# Minibinder interface with a DUF3024 domain-containing protein

The target was a DUF3024 domain-containing protein from Thermodesulfobacteriota.

Target sequence: MTLSEFEQKRIEKLFSGFCRERVPPHLHDQIRIEFRIKGNEVTLYESRPHYLDKSTWYSTPIARFKKDPKTESWQLYCADRNDKWHSYKGCPPALDIGKLLAQVKSDPTGIFWG

Starting binder sequence: MDEETERKMEEVRRKFKENRERILREARELEKTMSPEVAYAAAVAQFLARLPVYRELPKDSKKEIYFELVDN

The two are predicted to dock like this:
Amino acid sequence: MTLSEFEQKRIEKLFSGFCRERVPPHLHDQIRIEFRIKGNEVTLYESRPHYLDKSTWYSTPIARFKKDPKTESWQLYCADRNDKWHSYKGCPPALDIGKLLAQVKSDPTGIFWG
Amino acid sequence: MDEETERKMEEVRRKFKENRERILREARELEKTMSPEVAYAAAVAQFLARLPVYRELPKDSKKEIYFELVDN
């Protein structure tokens, strides 16, 4: 199941704003925060240039948001130290993905950003 | 994991045990708006967020101990 056109555009606006806000423009050659929408999933990444080859960038997954097609609620996931996804149980599933993005932004446990 | 990080992890576990009843009371209050499982995870998160020794941990160690305490 895929997201509606309206929902996808809302998510693109919301996540583009978050990614832009998180990294000031003068740091864009050192770090970028990006997102990808695939089906019912949105994934946040942190990207940095390779220290030996600045033209090559590598990405680390930070957070994943999955929509359950039956309940239409979003669930937040975080990556463990082996980059395997685990549900983040520190907040309930939410109909509004923005509530989960706010949890990632505040990061009270420090497990998304450190 | 180095010995200093291991000592801090044990201190987090000790502090968690000392405060378990208070954490469970907070979880019961949170159950008014969320499932028992989510309420417990949220109460643990609130406790850890205010615990200095936890805040000193490396990111991967924070992940490890948070999941350990929530999944027990």

All structures and outcomes described here were predicted by a model, and none was measured in an experiment.

## Salt bridges to the target's Lys89 and Arg81

The E37F mutant, in binder helix 2, ranked lower than the starting design, which remained the running best. Glu37 had rested against the target's Lys89 and formed a salt bridge with it. Phenylalanine cannot pair with that charge, a plausible cost, although the mutant could not be placed reliably on the target.

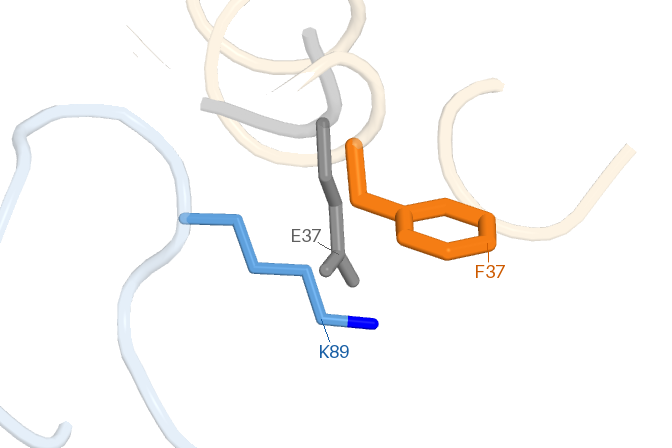
Close-up of E37F, with the old side chain in gray, the new one in orange and the target's Lys89 in blue. Dashes in these pictures mark polar contacts in a single prediction; the text goes by what most predictions agree on, which may be fewer bonds.

With E64Q, in binder helix 4, predicted affinity stayed about level, and the change was not kept. Glu64 had formed a salt bridge with the target's Arg81, whereas the neutral glutamine found no lasting partner. That charge pair therefore seemed to contribute little.

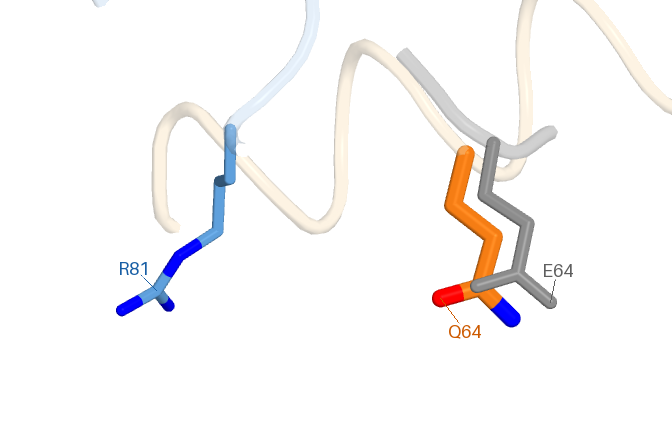
E64Q beside the target's Arg81.

E64P, at the same position, sent computed binding far down. No trustworthy model of the complex emerged. Since glutamine had given up the same salt bridge harmlessly, the likely cause was proline itself, which lacks a backbone amide hydrogen and can distort a helix.

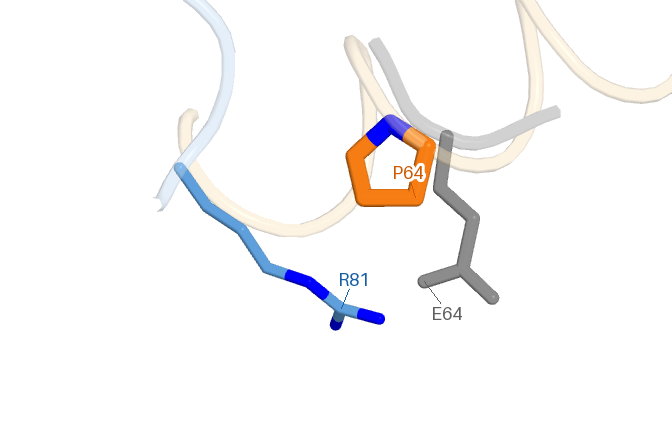
E64P beside the target's Arg81.

## The target's Gly90 loop and the face of binder helix 4

A42V, in binder helix 2, increased predicted affinity and became the running best. Ala42 had only grazed the target's Lys89 and Gly90, while valine settled against Gly90. Glycine leaves its backbone accessible, and covering it with a compact nonpolar group probably outweighed the contact lost between the binder's Asp60 and the target's Arg81.

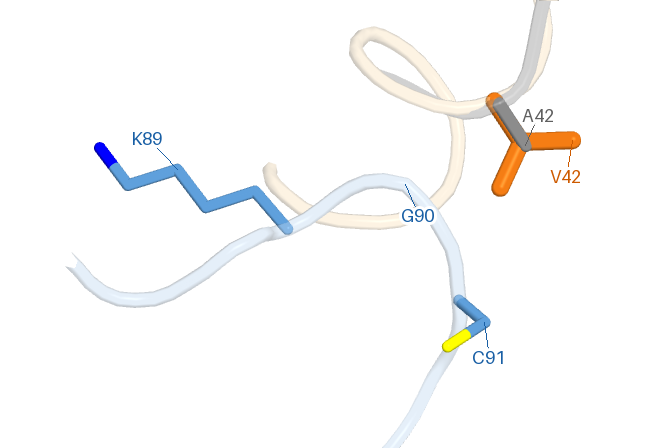
A42V with target residues Lys89, Gly90 and Cys91.

The F67L mutant, in binder helix 4, was inferior by the score and was set aside. Phe67 had lain against the target's Cys78, His86 and Ile111, but leucine merely brushed the target's Asp80. The smaller, branched side chain apparently could not span the surface covered by the flat ring.

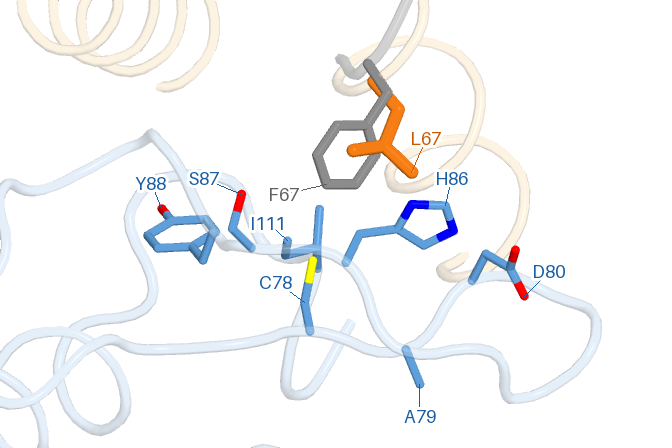
F67L among target residues including Cys78, Asp80, His86 and Ile111.

V42Q was predicted to bind more weakly than the running best, so Val42 stayed. Valine's packing against the target's Gly90 gave way to glancing contacts along Lys89, Gly90 and Cys91. A flexible polar chain seemed a poorer match for this loop than a short nonpolar one.

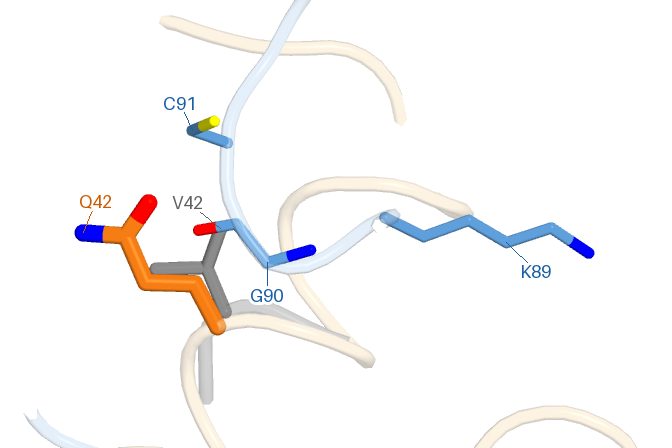
V42Q with target residues Lys89, Gly90 and Cys91.

Predicted affinity decreased sharply with A41L, in binder helix 2, and the change was dropped. Ala41 had sat against the target's Lys89, and the leucine mutant had no dependable placement. There may have been too little room between helix and loop for a larger side chain.

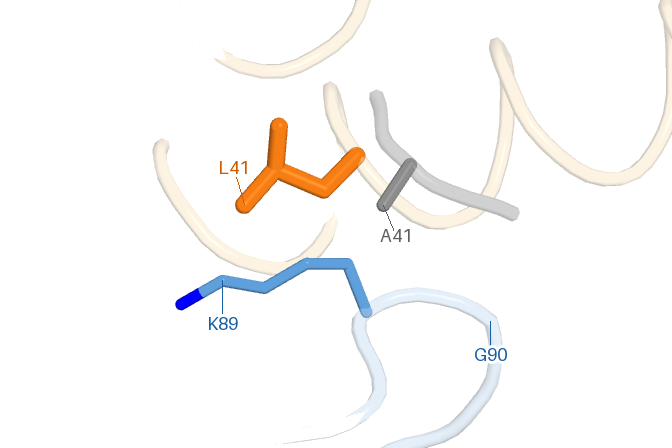
A41L next to the target's Lys89 and Gly90.

K62N, in binder helix 4, ranked far lower and was not kept. Lys62 had leaned on the target's Gly110 without forming a salt bridge, so its long aliphatic stem may have been what mattered. Asparagine has much less reach, though the mutant's model was too uncertain to confirm this explanation.

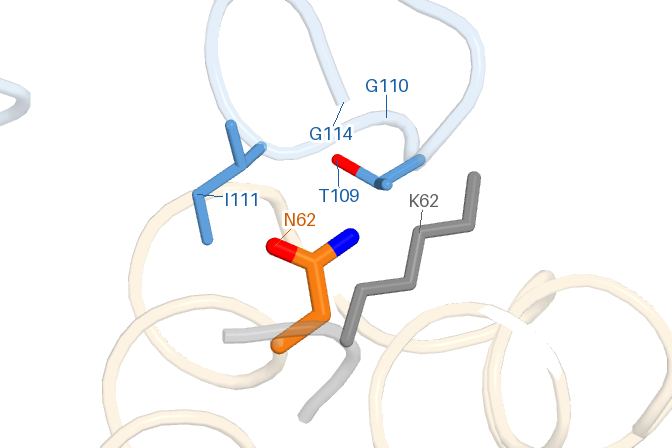
K62N with target residues Thr109, Gly110, Ile111 and Gly114.

One helical turn along, Y66M was far inferior by the score, leaving the running best unchanged. Tyr66 had covered the target's Thr109 and Ile111, while methionine's contacts could not be established. A flexible chain probably could not replace the broad, rigid ring, although the hydroxyl was lost too and may also have counted.

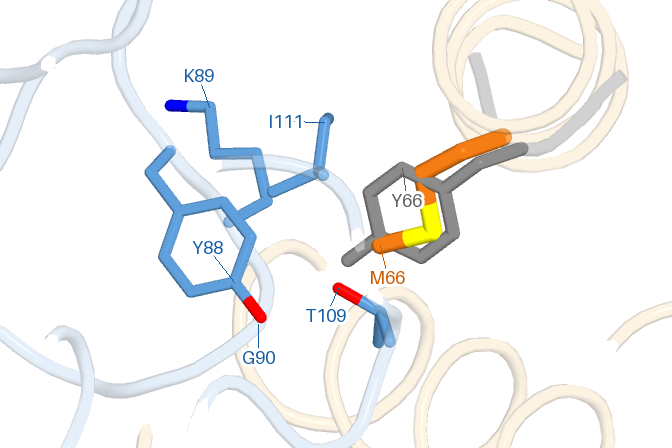
Y66M with target residues Tyr88, Lys89, Gly90, Thr109 and Ile111.

## The target's C-terminal loop and Pro92 patch

Computed binding went up with K59Q, in binder helix 4, and this change joined A42V in the running best. Lys59 had hydrogen-bonded to the backbone of the target's Phe112 and lain along Phe112, Trp113 and Gly114. Glutamine bonded to the target backbone at both Ile111 and Phe112 and still touched Gly114, while the binder's Lys63 gained contact with the target's Asp80. An amide can both donate and accept hydrogen bonds, which may have suited this exposed backbone.

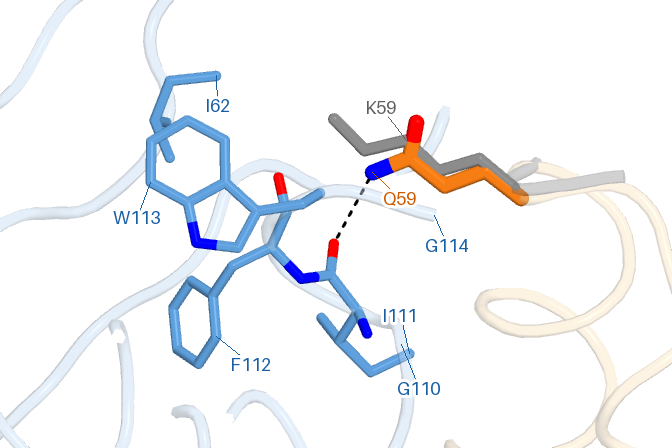
K59Q with target residues including Ile111, Phe112, Trp113 and Gly114.

The Y54N mutant, in binder helix 3, was predicted to bind much more weakly and was discarded. Tyr54 had pressed against the target's Thr109 and hydrogen-bonded to its backbone. Asparagine was presumably too short to do both, but the model gave no reliable bound arrangement to inspect.

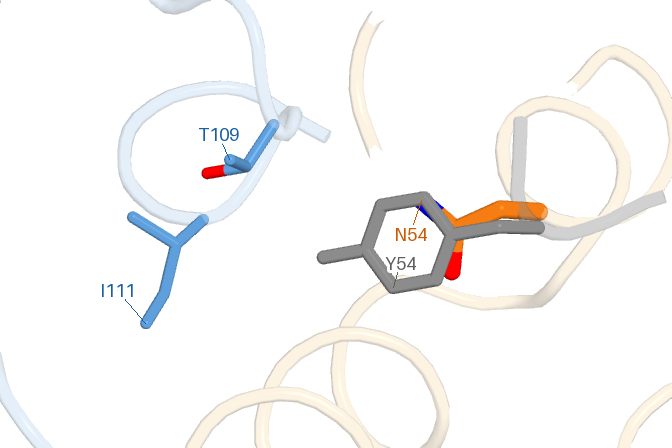
Y54N near the target's Thr109 and Ile111.

V38Y, in binder helix 2, was superior by the score and was carried forward. Val38 had contacted only the target's Pro92, whereas tyrosine spread over Lys89, Cys91, Pro92 and Pro93 and hydrogen-bonded to the target's Gln75. The binder's Met34 also came to rest on Pro92. Aromatic rings pack well against prolines, which may explain why losses elsewhere were affordable: binder Tyr66 lost a hydrogen bond to the backbone of target Tyr88, and target Lys89 lost its packing with binder Val70 and its salt bridge with binder Asp71.

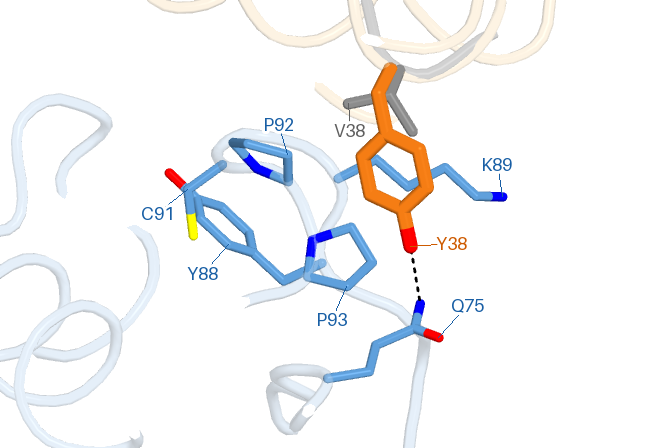
V38Y with target residues including Gln75, Lys89, Cys91, Pro92 and Pro93.

## The target's strands and flanking loops

F67Y decreased predicted affinity greatly and was not adopted. Phe67 had contacted the target's strand residues Cys78 and His86, but tyrosine kept only His86, and the binder's Tyr66 came away from the target's Thr109. The added hydroxyl may have fitted poorly there and displaced the ring.

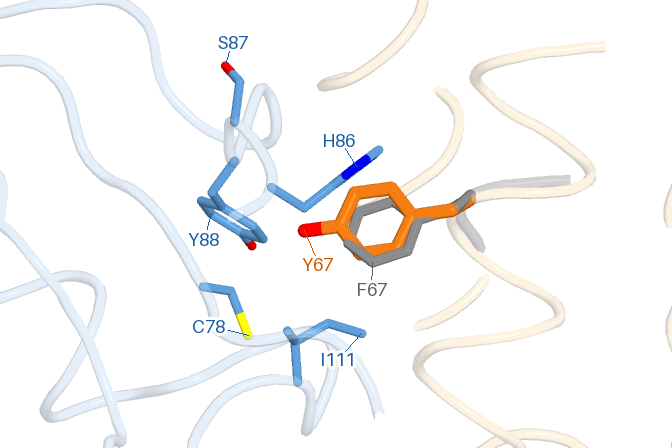
F67Y among target residues including Cys78, His86 and Ile111.

At the same position, F67Q ranked lower, and Phe67 was retained. Glutamine held neither Cys78 nor His86 of the target and made no other persistent contact. Together with the leucine and tyrosine mutants, this pointed to a preference for a wholly nonpolar aromatic ring.

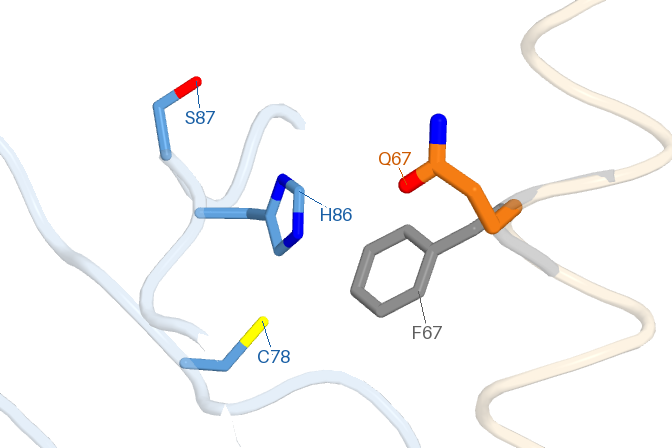
F67Q with target residues Cys78, His86 and Ser87.

With Q59N, computed binding went down steeply, so Gln59 stayed. The shorter amide still touched the target's Gly114, but its hydrogen bonds to the target backbone moved from Ile111 and Phe112 to Gly110 and Ile111. Binder Tyr66 gained a bond to the backbone of target Gly90, and binder Phe67 gained contact with target Asp80. Reach may have mattered, but these contacts did not explain so large a drop.

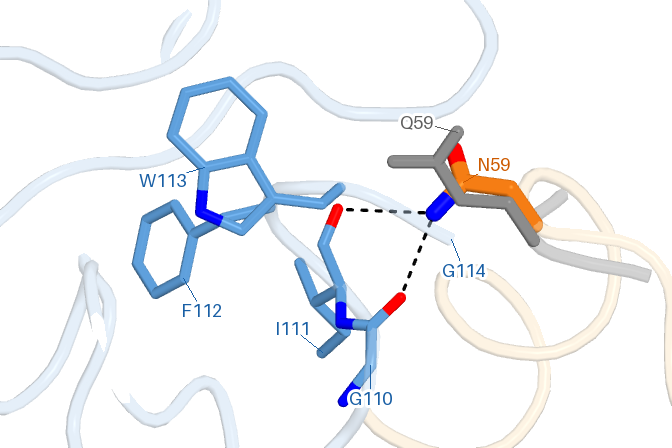
Q59N along the target's Gly110 to Gly114.

Y54S was inferior by the score and was not kept. Serine lost both the packing and the hydrogen bond that Tyr54 had made with the target's Thr109. New bonds from the binder's Tyr66 to the target backbone at Tyr88 and Gly90 apparently did not compensate. As with asparagine, a short polar side chain seemed unable to cross the gap.

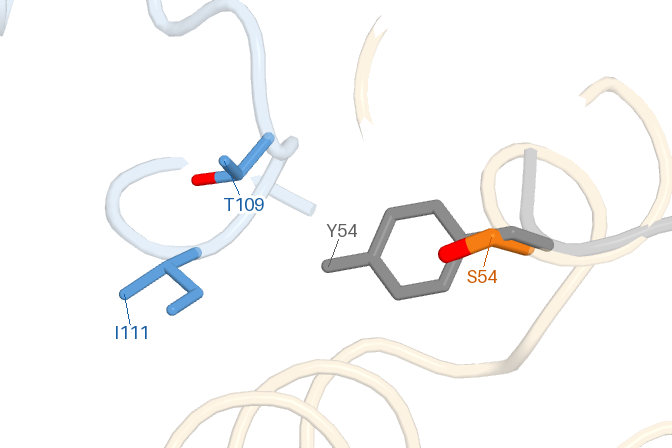
Y54S near the target's Thr109 and Ile111.

The A41G mutant was predicted to bind more tightly and became the running best. Ala41 had rested on the target's Lys89, and glycine only skimmed Lys89 and Gly90. However, the backbone of binder Val42 and the side chain of binder Tyr66 now hydrogen-bonded to the Lys89 backbone, and binder Phe67 reached the target's Asp80. Although glycine usually destabilizes helices, removing the methyl group probably let helix 2 approach the loop more closely, consistent with the result for leucine.

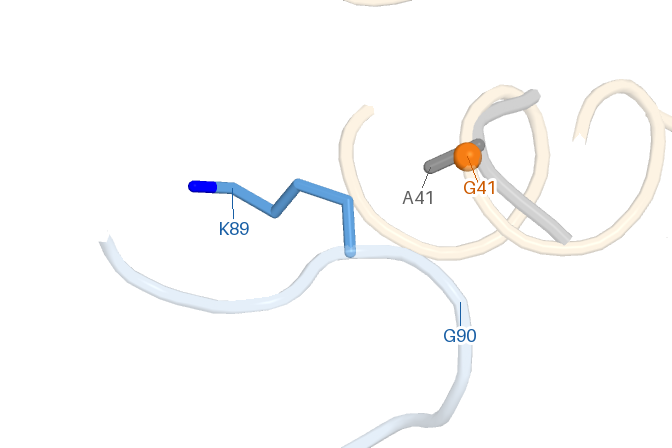
A41G next to the target's Lys89 and Gly90.

## The whole interface

The overall best design carried V38Y/A41G/A42V/K59Q. It ranked far higher than the starting design, and its interface was predicted with confidence.

Final binder sequence: MDEETERKMEEVRRKFKENRERILREARELEKTMSPEYAYGVAVAQFLARLPVYRELPQDSKKEIYFELVDN

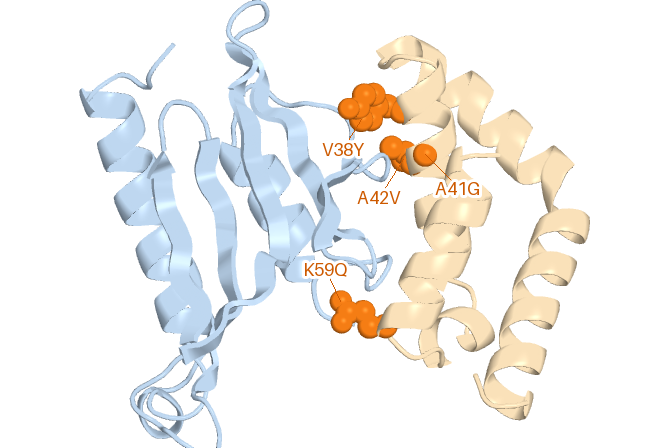
The final complex, with the target in pale blue, the binder in pale orange and the V38Y/A41G/A42V/K59Q positions as orange spheres.

Along the target's loop from Lys89 to Pro93, the predictions favored a close-fitting binder helix. This meant glutamate at position 37 to pair with Lys89, tyrosine at 38 to cover the prolines and reach Gln75, glycine at 41 to leave room, and a compact valine at 42 over Gly90.

At the target's C-terminal loop, they favored side chains long enough to pack against it or hydrogen-bond to its backbone, namely the binder's Tyr54, Gln59, Lys62 and Tyr66. Against the target's Cys78 and His86, phenylalanine was the best residue tried at binder position 67.

The predictions argued against shorter side chains at binder positions 54, 59 and 62, loss of the ring at 66 or 67, and an added hydroxyl at 67. They also disfavored phenylalanine at 37, bulk at 41 and a long polar chain at 42. The charge at position 64 appeared dispensable, but proline there was strongly disfavored.